Student: What is the target, and where does the binder sit?

Tutor: It is glutathionylspermidine synthase from Pseudomonadota. The site combines a partly hydrophobic helix and a neighbouring strand with acidic side chains and a histidine-bearing loop.

Student: Here is the target sequence: MQRRAFTPRPHWQQRCEEIGFHFHSVGGEYWDESAAYHFSLAQAEHLEEVIQELHQRCLDTVDWIVANDYFEPFALSPLATDLIRASWQRGDRSLYGRFDFSWGGNGEPKLLEYNADTPTGLIETSVAQWFWLKDMLPHADQFNSVHEKLLAGWKSWASSLQPQAGLHFCAMEGNDEDIGNTLYLMDVAHQAGVPVKFLPIEAIGYDRERRCFVDQAGDAIQDCFKLYPWEWLCQDEFAEFLPASNIRFIEPAWKLLLSSKAILPLLWQRYPDHPNLLPASFSPDLGNAYVRKPLYSREGENISVYDGIRALETDGHYGEGRYIYQAFAPLPRFDDRYAVLGGWVINGEAAGLGIREDATLITRNTSRFVPHYID

And the starting minibinder, 67 residues long: MKIDDTEYYEYPGYKDPEELERLIERFKREFEREDRAGNLTPGERFFNKYLLRKMEKHLKSLREEQR

Predicted starting complex, target first:
């Protein structure tokens, strides 16, 4: 694994926009094709195997949590717990998720967290870096079957969707990254022959007589993709109506167990010394080098890193509540950048690699997306 | 892009409301043409409406500043 310098494509902003990737310069410098990460085939195949195996460990751990009623570590309301249990017992399907790893290409990839509920970076991984590869290195490979597996996933779901409403896609307005990723997923579902409709999350209403959620046209929402965290939804004023509405979400409520940082200590307890897990605990008992993470946060908010000498902390709105502790695994450094490897799971299968880098050890809104290639 | 003018990400840099209004009108005509022709996916259709709404909000803000 090496970071290689590249000359950006002529008119690369326009080329991104032609494929539907419009937020390429969010935060000033987001999409960065002045470099790319080189992997060997053996490294890419090893990462694919790790993603696939860890996904299975995660599913087995969710099953164990539900079977043993082991929800207390997640600090969830009785409502959230009931939704999670019901969604797992129904077999509600998962479409996608992203593991975040620390790995420099030597030794074993180390799981930092599982973005199992509302991961972003999807159009960048699926489409943007693929067209970059075809323009710049048409004979090279890439760990990227994301689009094909999304399309196959939506096709397999089509027969189980409610025929009247099709599929609603929801995100918060005012976040161009969330909008762009949601619209990409919606267009893949459209390509799969699924009837689709976009709705701002703020525009969801509830019809008390029909006992269902409704869109702006008054149509019932029955199958809904949401780019909105389950932990926020469960605290929303409308949360009490979720059980009676029979609404089905993509991602399902049981994905909340995987997106919570509380899953990390439980994975370690169930699979101690697993080569791709870090020691993790509900107590600060990991010695002098660890990361303190809140159970629920986005984009590295309220994270504290203790490198054995000093603390590095991020600002955020979640300075209170419950925490987990995870052994410190330094991100690999390439030039003056720190890389985080995003390993994608699509329709239950390892599907691709997206790389974010930052000038700091904790990825934030200053992160860049950098393409990769194999050989 | 059908038109090589991709400055919609730069519309906040527009300071002249008459120039921005002309851009909005051109964008509307092209969007309506492509939509009528069936050339837009649901995502593209939504994105064009979303972008148009942001441009119109900016135009309103510029006109309020100039009074």
């Amino acid at each position: 694994m090496q970071r290689r310098a590249f000359t950006p494509r002529p008119h690369w902003q326009q080329r991104c926009e032609e494929i539907g990737f419009h937020f390429h310069s969010v935060g000033g410098e987001y999409w960065d094709e002045s470099a790319a990460y080189h992997f060997s085939l053996a490294q890419a195949e090893h990462l694919e195997e790790v993603i696939q195996e860890l996904h299975q460990r995660c599913l087995d751990t969710v099953d164990w949590i539900v079977a043993n009623d082991y929800f207390e570590p997640f600090a969830l309301s009785p409502l959230a717990t009931d939704l999670i249990r019901a969604s797992w017992q129904r077999g509600d399907r998962s479409l996608y998720g992203r593991f975040d790893f620390s790995w420099g290409g030597n030794g074993e990839p180390k799981l930092l967290e599982y973005n199992a509920d509302t991961p972003t970076g999807l159009i960048e991984t699926s489409v943007a870096q693929w067209f970059w590869l075809k323009d710049m290195l048409p004979h090279a490979d890439q760990f990227n079957s994301v689009h094909e597996k999304l399309l196959a996933g939506w096709k397999s779901w089509a027969s189980s969707l409610q025929p009247q409403a099709g599929l609603h896609f929801c995100a918060m307005e005012g976040n161009d990254e969330d909008i762009g990723n949601t619209l990409y997923l919606m267009d893949v579902a459209h390509q799969a022959g699924v009837p689709v409709k976009f709705l701002p999350i703020e525009a969801i209403g509830y019809d008390r007589e029909r006992r269902c959620f409704v869109d702006q046209a008054g149509d019932a929402i029955q199958d809904c993709f949401k780019l909105y965290p389950w932990e926020w939804l469960c605290q929303d004023e409308f949360a009490e109506f979720l059980p009676a509405s029979n609404i089905r979400f993509i991602e399902p409520a049981w994905k909340l167990l995987l997106s919570s940082k509380a899953i990390l200590p439980l994975l370690w307890q169930r699979y101690p010394d697993h080569p791709n897990l870090l020691p993790a605990s509900f107590s600060p008992d990991l010695g002098n080098a660890y990361v303190r993470k809140p159970l629920y946060s986005r984009e590295g908010e309220n994270i504290s890193v203790y490198d054995g000498i000093r603390a590095l902390e991020t600002d955020g709105h979640y300075g209170e509540g419950r925490y987990i502790y995870q052994a410190f695994a330094p991100l690999p450094r390439f030039d003056d950048r720190y890389a985080v490897l995003g390993g994608w799971v699509i329709n239950g299968e390892a599907a691709g690699l997206g790389i974010r880098e930052d000038a700091t050890l904790i990825t934030r809104n200053t992160s860049r997306f950098v393409p990769h290639y194999i050989d | 892009m059908k038109i090589d003018d991709t400055e919609y990400y730069e519309y906040p840099g527009y300071k002249d409301p008459e120039e921005l209004e002309r851009l909005i009108e051109r964008f509307k005509r092209e969007f309506e043409r492509e939509d009528r022709a069936g050339n837009l996916t649901p995502g593209e259709r939504f994105f064009n409406k979303y972008l148009l709404r942001k441009m119109e909000k900016h135009l309103k803000s510029l006109r309020e500043e100039q009074r």

How are variants judged?

Tutor: Every structure and effect comes from a computed prediction of the interface, not from measurement. Each candidate is compared with the parent sequence, the best design so far.

Student: What does F47W do?

Tutor: In the binder's third helix, Phe47 rests against target His22 and Leu183. With tryptophan, predicted binding is greatly improved. Trp47 keeps those partners and also reaches target Asp176 and Ile179, so the larger ring probably covers this patch more fully. The mutation is carried forward.

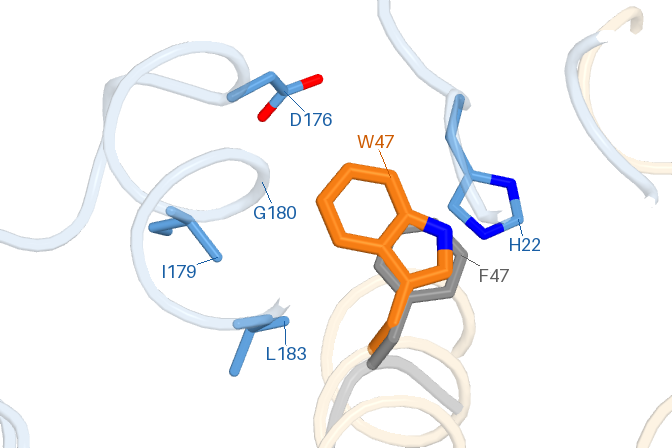
F47W is shown with the old side chain gray, the new one orange, and target His22, Asp176, Ile179, Gly180 and Leu183 blue. In every panel, a dashed line is a polar contact in that particular model; the discussion ignores those that don't recur across predictions.

Student: And D5Y+P12E, in the first helix?

Tutor: Binder Asp5 only grazes target Glu17 and His22, while Pro12 has no lasting contact. Computed binding goes up, and both mutations join the parent sequence. Tyr5 lies against Glu17 and His22, Glu12 stays free of the target, and binder Thr6 loses its hydrogen bonding to Glu17. Replacing an acid near Glu17 with a ring plausibly helps, though this pair alone cannot assign the credit.

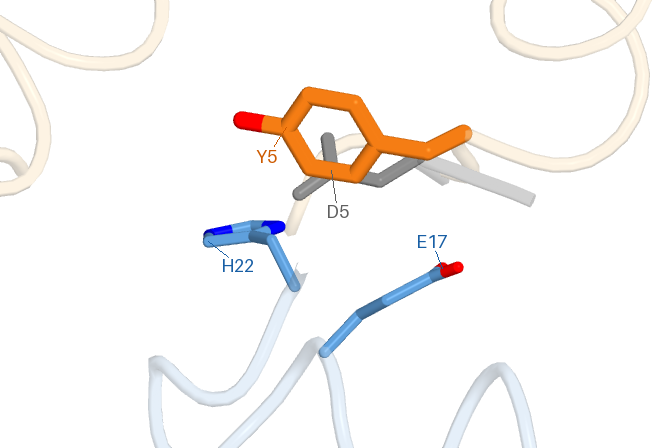
D5Y is shown beside target Glu17 and His22.

Student: What about Y9T+G43V?

Tutor: Binder Tyr9, in the first helix, touches target Glu17 and His22 and hydrogen-bonds to the histidine. Gly43, in the third, makes a backbone hydrogen bond to target Asp187. This candidate is expected to be a much weaker binder. No reliable pose emerges. Threonine may be too short, or valine may crowd the target helix.

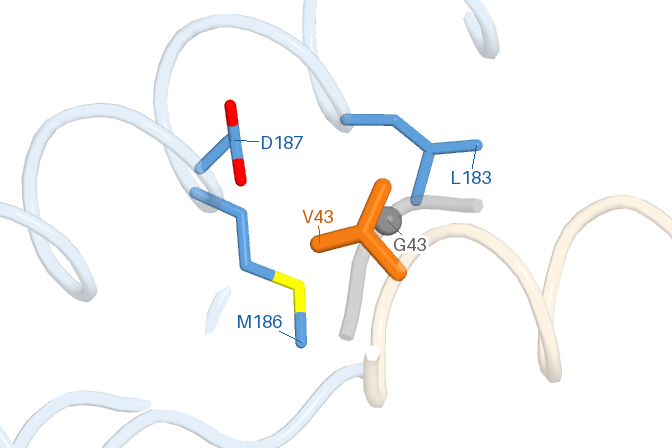
G43V is shown with target Leu183, Met186 and Asp187.

Student: How does W47R+Y50L fare?

Tutor: Binder Trp47 covers target His22, Asp176, Ile179 and Leu183. A helical turn along, Tyr50 leans on Ile179 and Asp176, hydrogen-bonding to the latter. Predicted binding is sharply reduced, and the binder cannot be placed with confidence. Losing both rings probably strips away central packing, but their effects are not separated.

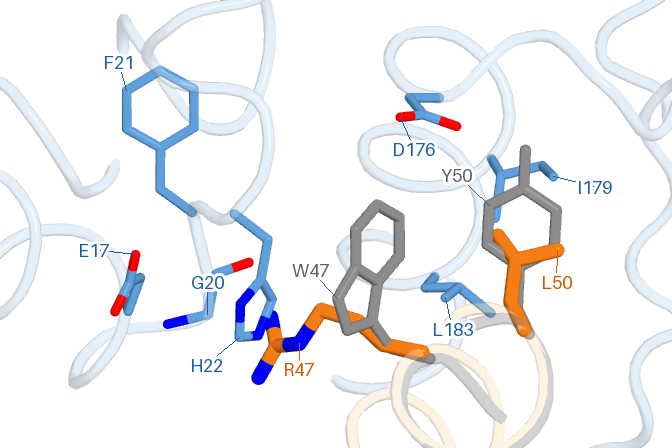
W47R+Y50L is laid onto the parent's pose, near target residues including His22, Asp176, Ile179 and Leu183.

Student: What happens with T6A+G43V?

Tutor: Thr6, in the binder's first helix, just brushes target Glu17, and Gly43 has its backbone bond to target Asp187. Computed binding goes down steeply, leaving no trustworthy pose. Both candidates containing Val43 fare badly, which suggests that such a close backbone approach leaves no room for a branched side chain. Neither isolates that mutation, however.

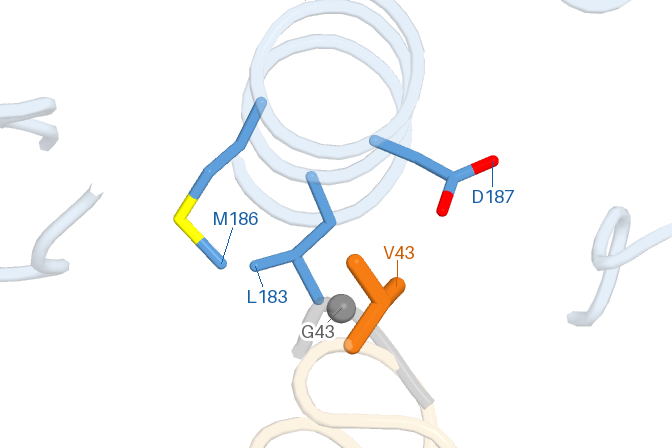
G43V appears alongside target Leu183, Met186 and Asp187.

Student: And F46E+R53S, in the third helix?

Tutor: Binder Phe46 sits against target Ile179, Leu183 and Phe198, and Arg53 forms a salt bridge with target Glu173. Predicted binding is improved, so this becomes the parent sequence. Glu46 still touches Leu183 and Phe198, while Ser53 has no steady partner. Those local changes do not explain the gain. Elsewhere, though, Trp47 now meets target Gly180, and Tyr50 reaches target Gly174 and hydrogen-bonds to the backbone of Asn175. The pair may let these rings settle closer.

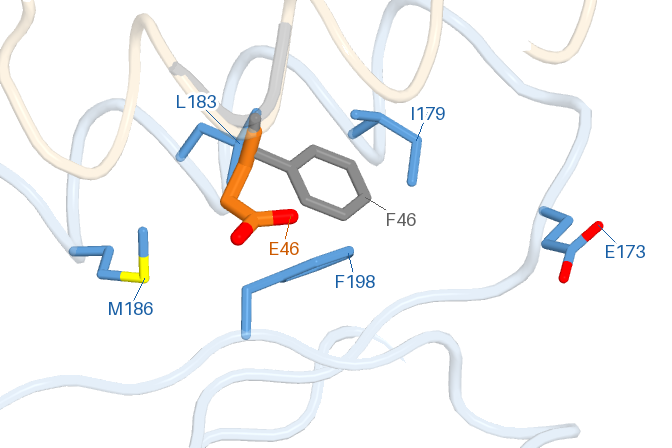
F46E is shown with target Glu173, Ile179, Leu183, Met186 and Phe198.

Student: What does Y9N+S53R give?

Tutor: Binder Tyr9 has its contacts with target Glu17 and His22, whereas Ser53 has none that persist. The result is expected to be a weaker binder. Arg53 regains the salt bridge to target Glu173, which Tyr50 also touches, but the pose shifts. Asn9 holds nothing steadily, binder Tyr5 leaves Glu17 and His22, and binder Glu10 comes near the like charge of target Asp176. The first helix seems to lose its anchor.

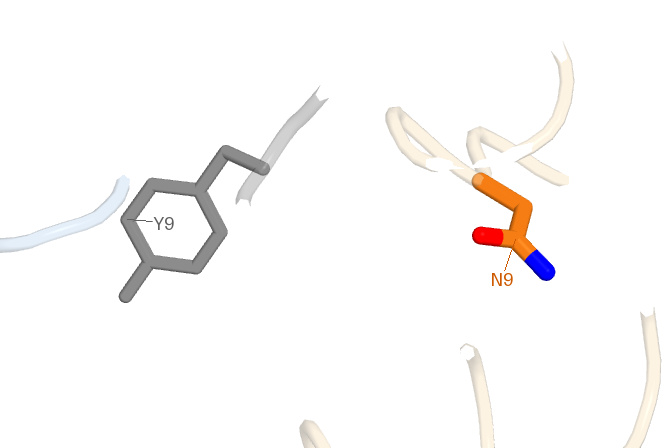
Y9N is shown with the parent laid onto the new pose and no target residue close enough to draw.

Student: How about Y5N+W47N?

Tutor: Binder Tyr5 lies on target Glu17 and His22, and Trp47 spans His22, Asp176, Ile179, Gly180 and Leu183. Here computed binding goes far down. Asn5 scarcely reaches Glu17, and Asn47 keeps only His22, albeit with a hydrogen bond. Binder Tyr9 and Tyr50 also lose their hydrogen bonds to target His22 and Asn175, respectively. Small polar side chains apparently cannot replace the broad surfaces of the rings.

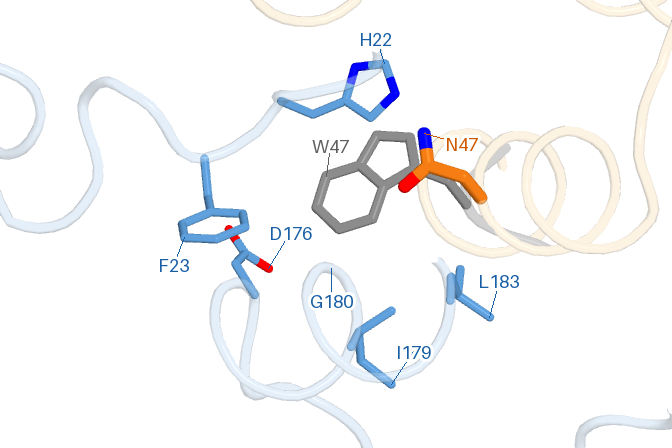
W47N is shown among target His22, Phe23, Asp176, Ile179, Gly180 and Leu183.

Student: What is the effect of Y9N+S61E?

Tutor: Binder Tyr9 engages target Glu17 and His22, while Ser61, late in the third helix, makes no stable contact. Predicted binding is greatly reduced, with no dependable pose. Suspicion falls on position 9, since only that one lies in the interface.

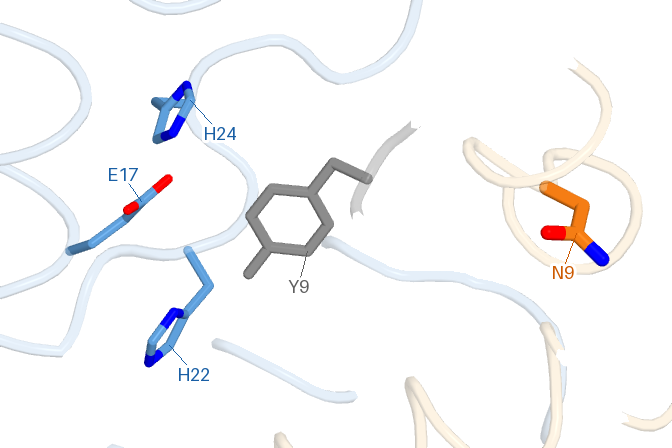
Y9N is laid onto the parent's pose beside target Glu17, His22 and His24.

Student: And Y9N by itself?

Tutor: This changes only the side chain that rests on target Glu17 and hydrogen-bonds to His22. The candidate is expected to be a far weaker binder, and its placement is uncertain. So Y9N suffices for a large loss, probably because asparagine offers little nonpolar surface. The milder loss with Y9N+S53R suggests that the Arg53 salt bridge partly compensates in that setting.

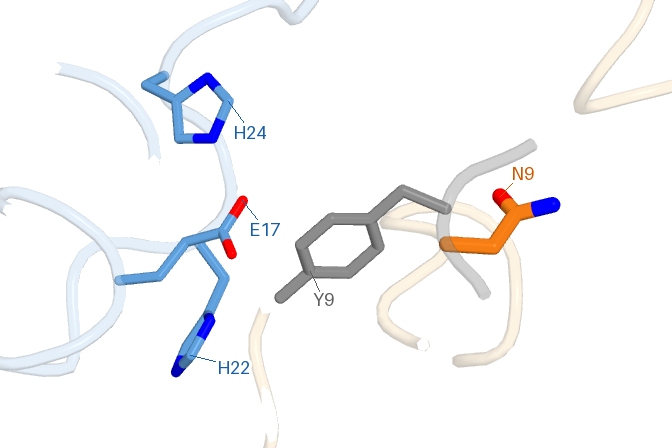
Y9N is shown with target Glu17, His22 and His24.

Student: What comes of W47Y+Y50V?

Tutor: Binder Trp47 bridges target His22 and the helix around Ile179. Tyr50 contacts target Gly174, Asp176 and Ile179, with hydrogen bonds to Asn175 and Asp176. Computed binding goes down a long way, and no convincing pose remains. Tyrosine is smaller than tryptophan, and valine lacks both the reach and the hydroxyl of Tyr50, so either change could be responsible.

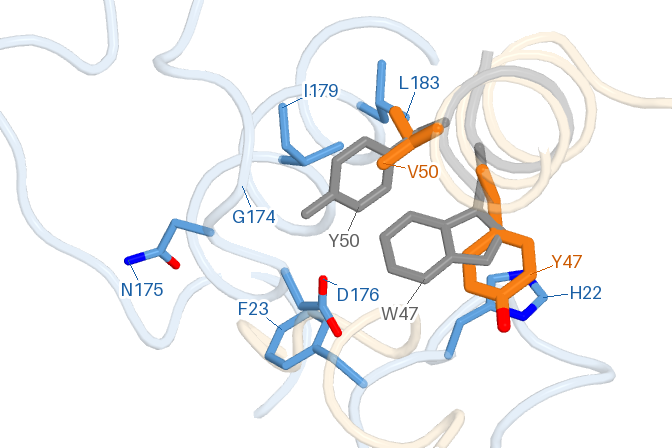
W47Y+Y50V is laid onto the parent's pose, near target residues including His22, Gly174, Asn175, Asp176 and Ile179.

Student: What about Y5D?

Tutor: That returns binder Tyr5, which lies against target Glu17 and His22, to its starting identity. Predicted binding is reduced. Asp5 finds no steady contact, perhaps because it is short and repelled by Glu17. Since binder Glu12 stays in place, this shows a contribution from Tyr5 itself, and the tyrosine is kept.

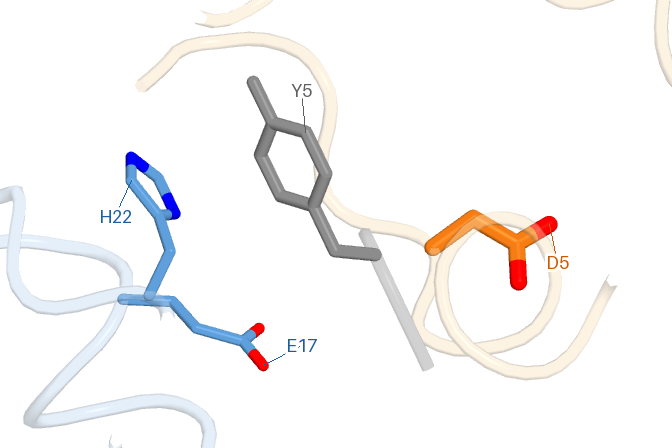
Y5D is shown next to target Glu17 and His22.

Student: And Y9L+K49L?

Tutor: Binder Tyr9 provides packing on target Glu17 and His22 plus the hydrogen bond to His22. Lys49, in the third helix, has no regular target partner. Predicted binding is essentially unchanged, so the parent sequence stays. Leu9 touches the same residues without that bond, Leu49 remains unengaged, and binder Thr6 gains a backbone hydrogen bond to Glu17. Set beside asparagine and threonine, leucine suggests that nonpolar bulk matters more than the hydroxyl at position 9, although K49L accompanies it.

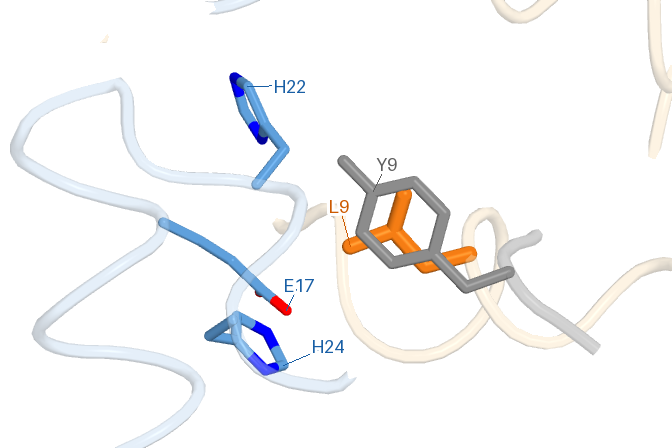
Y9L is shown with target Glu17, His22 and His24.

Student: Which design ranks highest overall?

Tutor: The one carrying D5Y+P12E+F46E+W47 in place of the original Phe47, together with R53S. It is expected to be a much stronger binder than the start, and its interface is confidently modelled. Its sequence is: MKIDYTEYYEYEGYKDPEELERLIERFKREFEREDRAGNLTPGEREWNKYLLSKMEKHLKSLREEQR

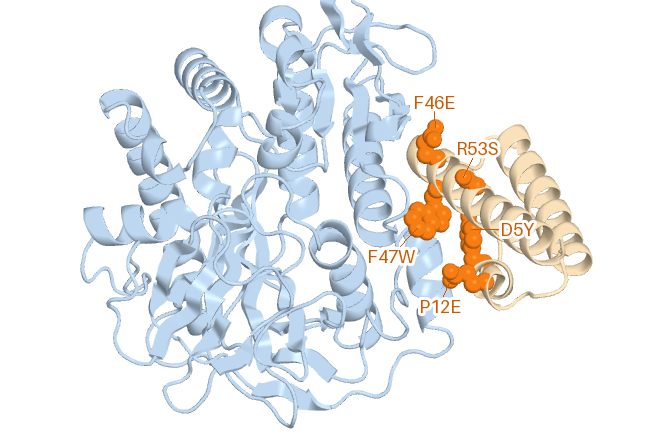
The whole final complex is shown with the target pale blue, the binder pale orange, and side chains that differ from the start as orange spheres.

Student: So what does this target want from a binder?

Tutor: The predictions favor large aromatics on the binder's third helix: tryptophan at 47, spanning target His22 and the Ile179 to Leu183 surface, and tyrosine at 50, packing and hydrogen-bonding around target Asp176. On the first helix, they favor tyrosine at 5 and a bulky residue at 9, tyrosine or apparently leucine, against target Glu17 and His22.

Around that core, binder Thr41 and the Gly43 backbone hydrogen-bond to target Asp187, Pro42 rests on target His190 and Val196, and Lys54 pairs with target Asp176. Of these, only Gly43 is varied. Binder Glu46 and Ser53 are favored as a pair, so a salt bridge to target Glu173 appears optional.

The predictions argue against aspartate at binder position 5 and asparagine at 9. On the evidence of paired mutations, they also discourage valine at 43 and giving up the large rings at 47 and 50.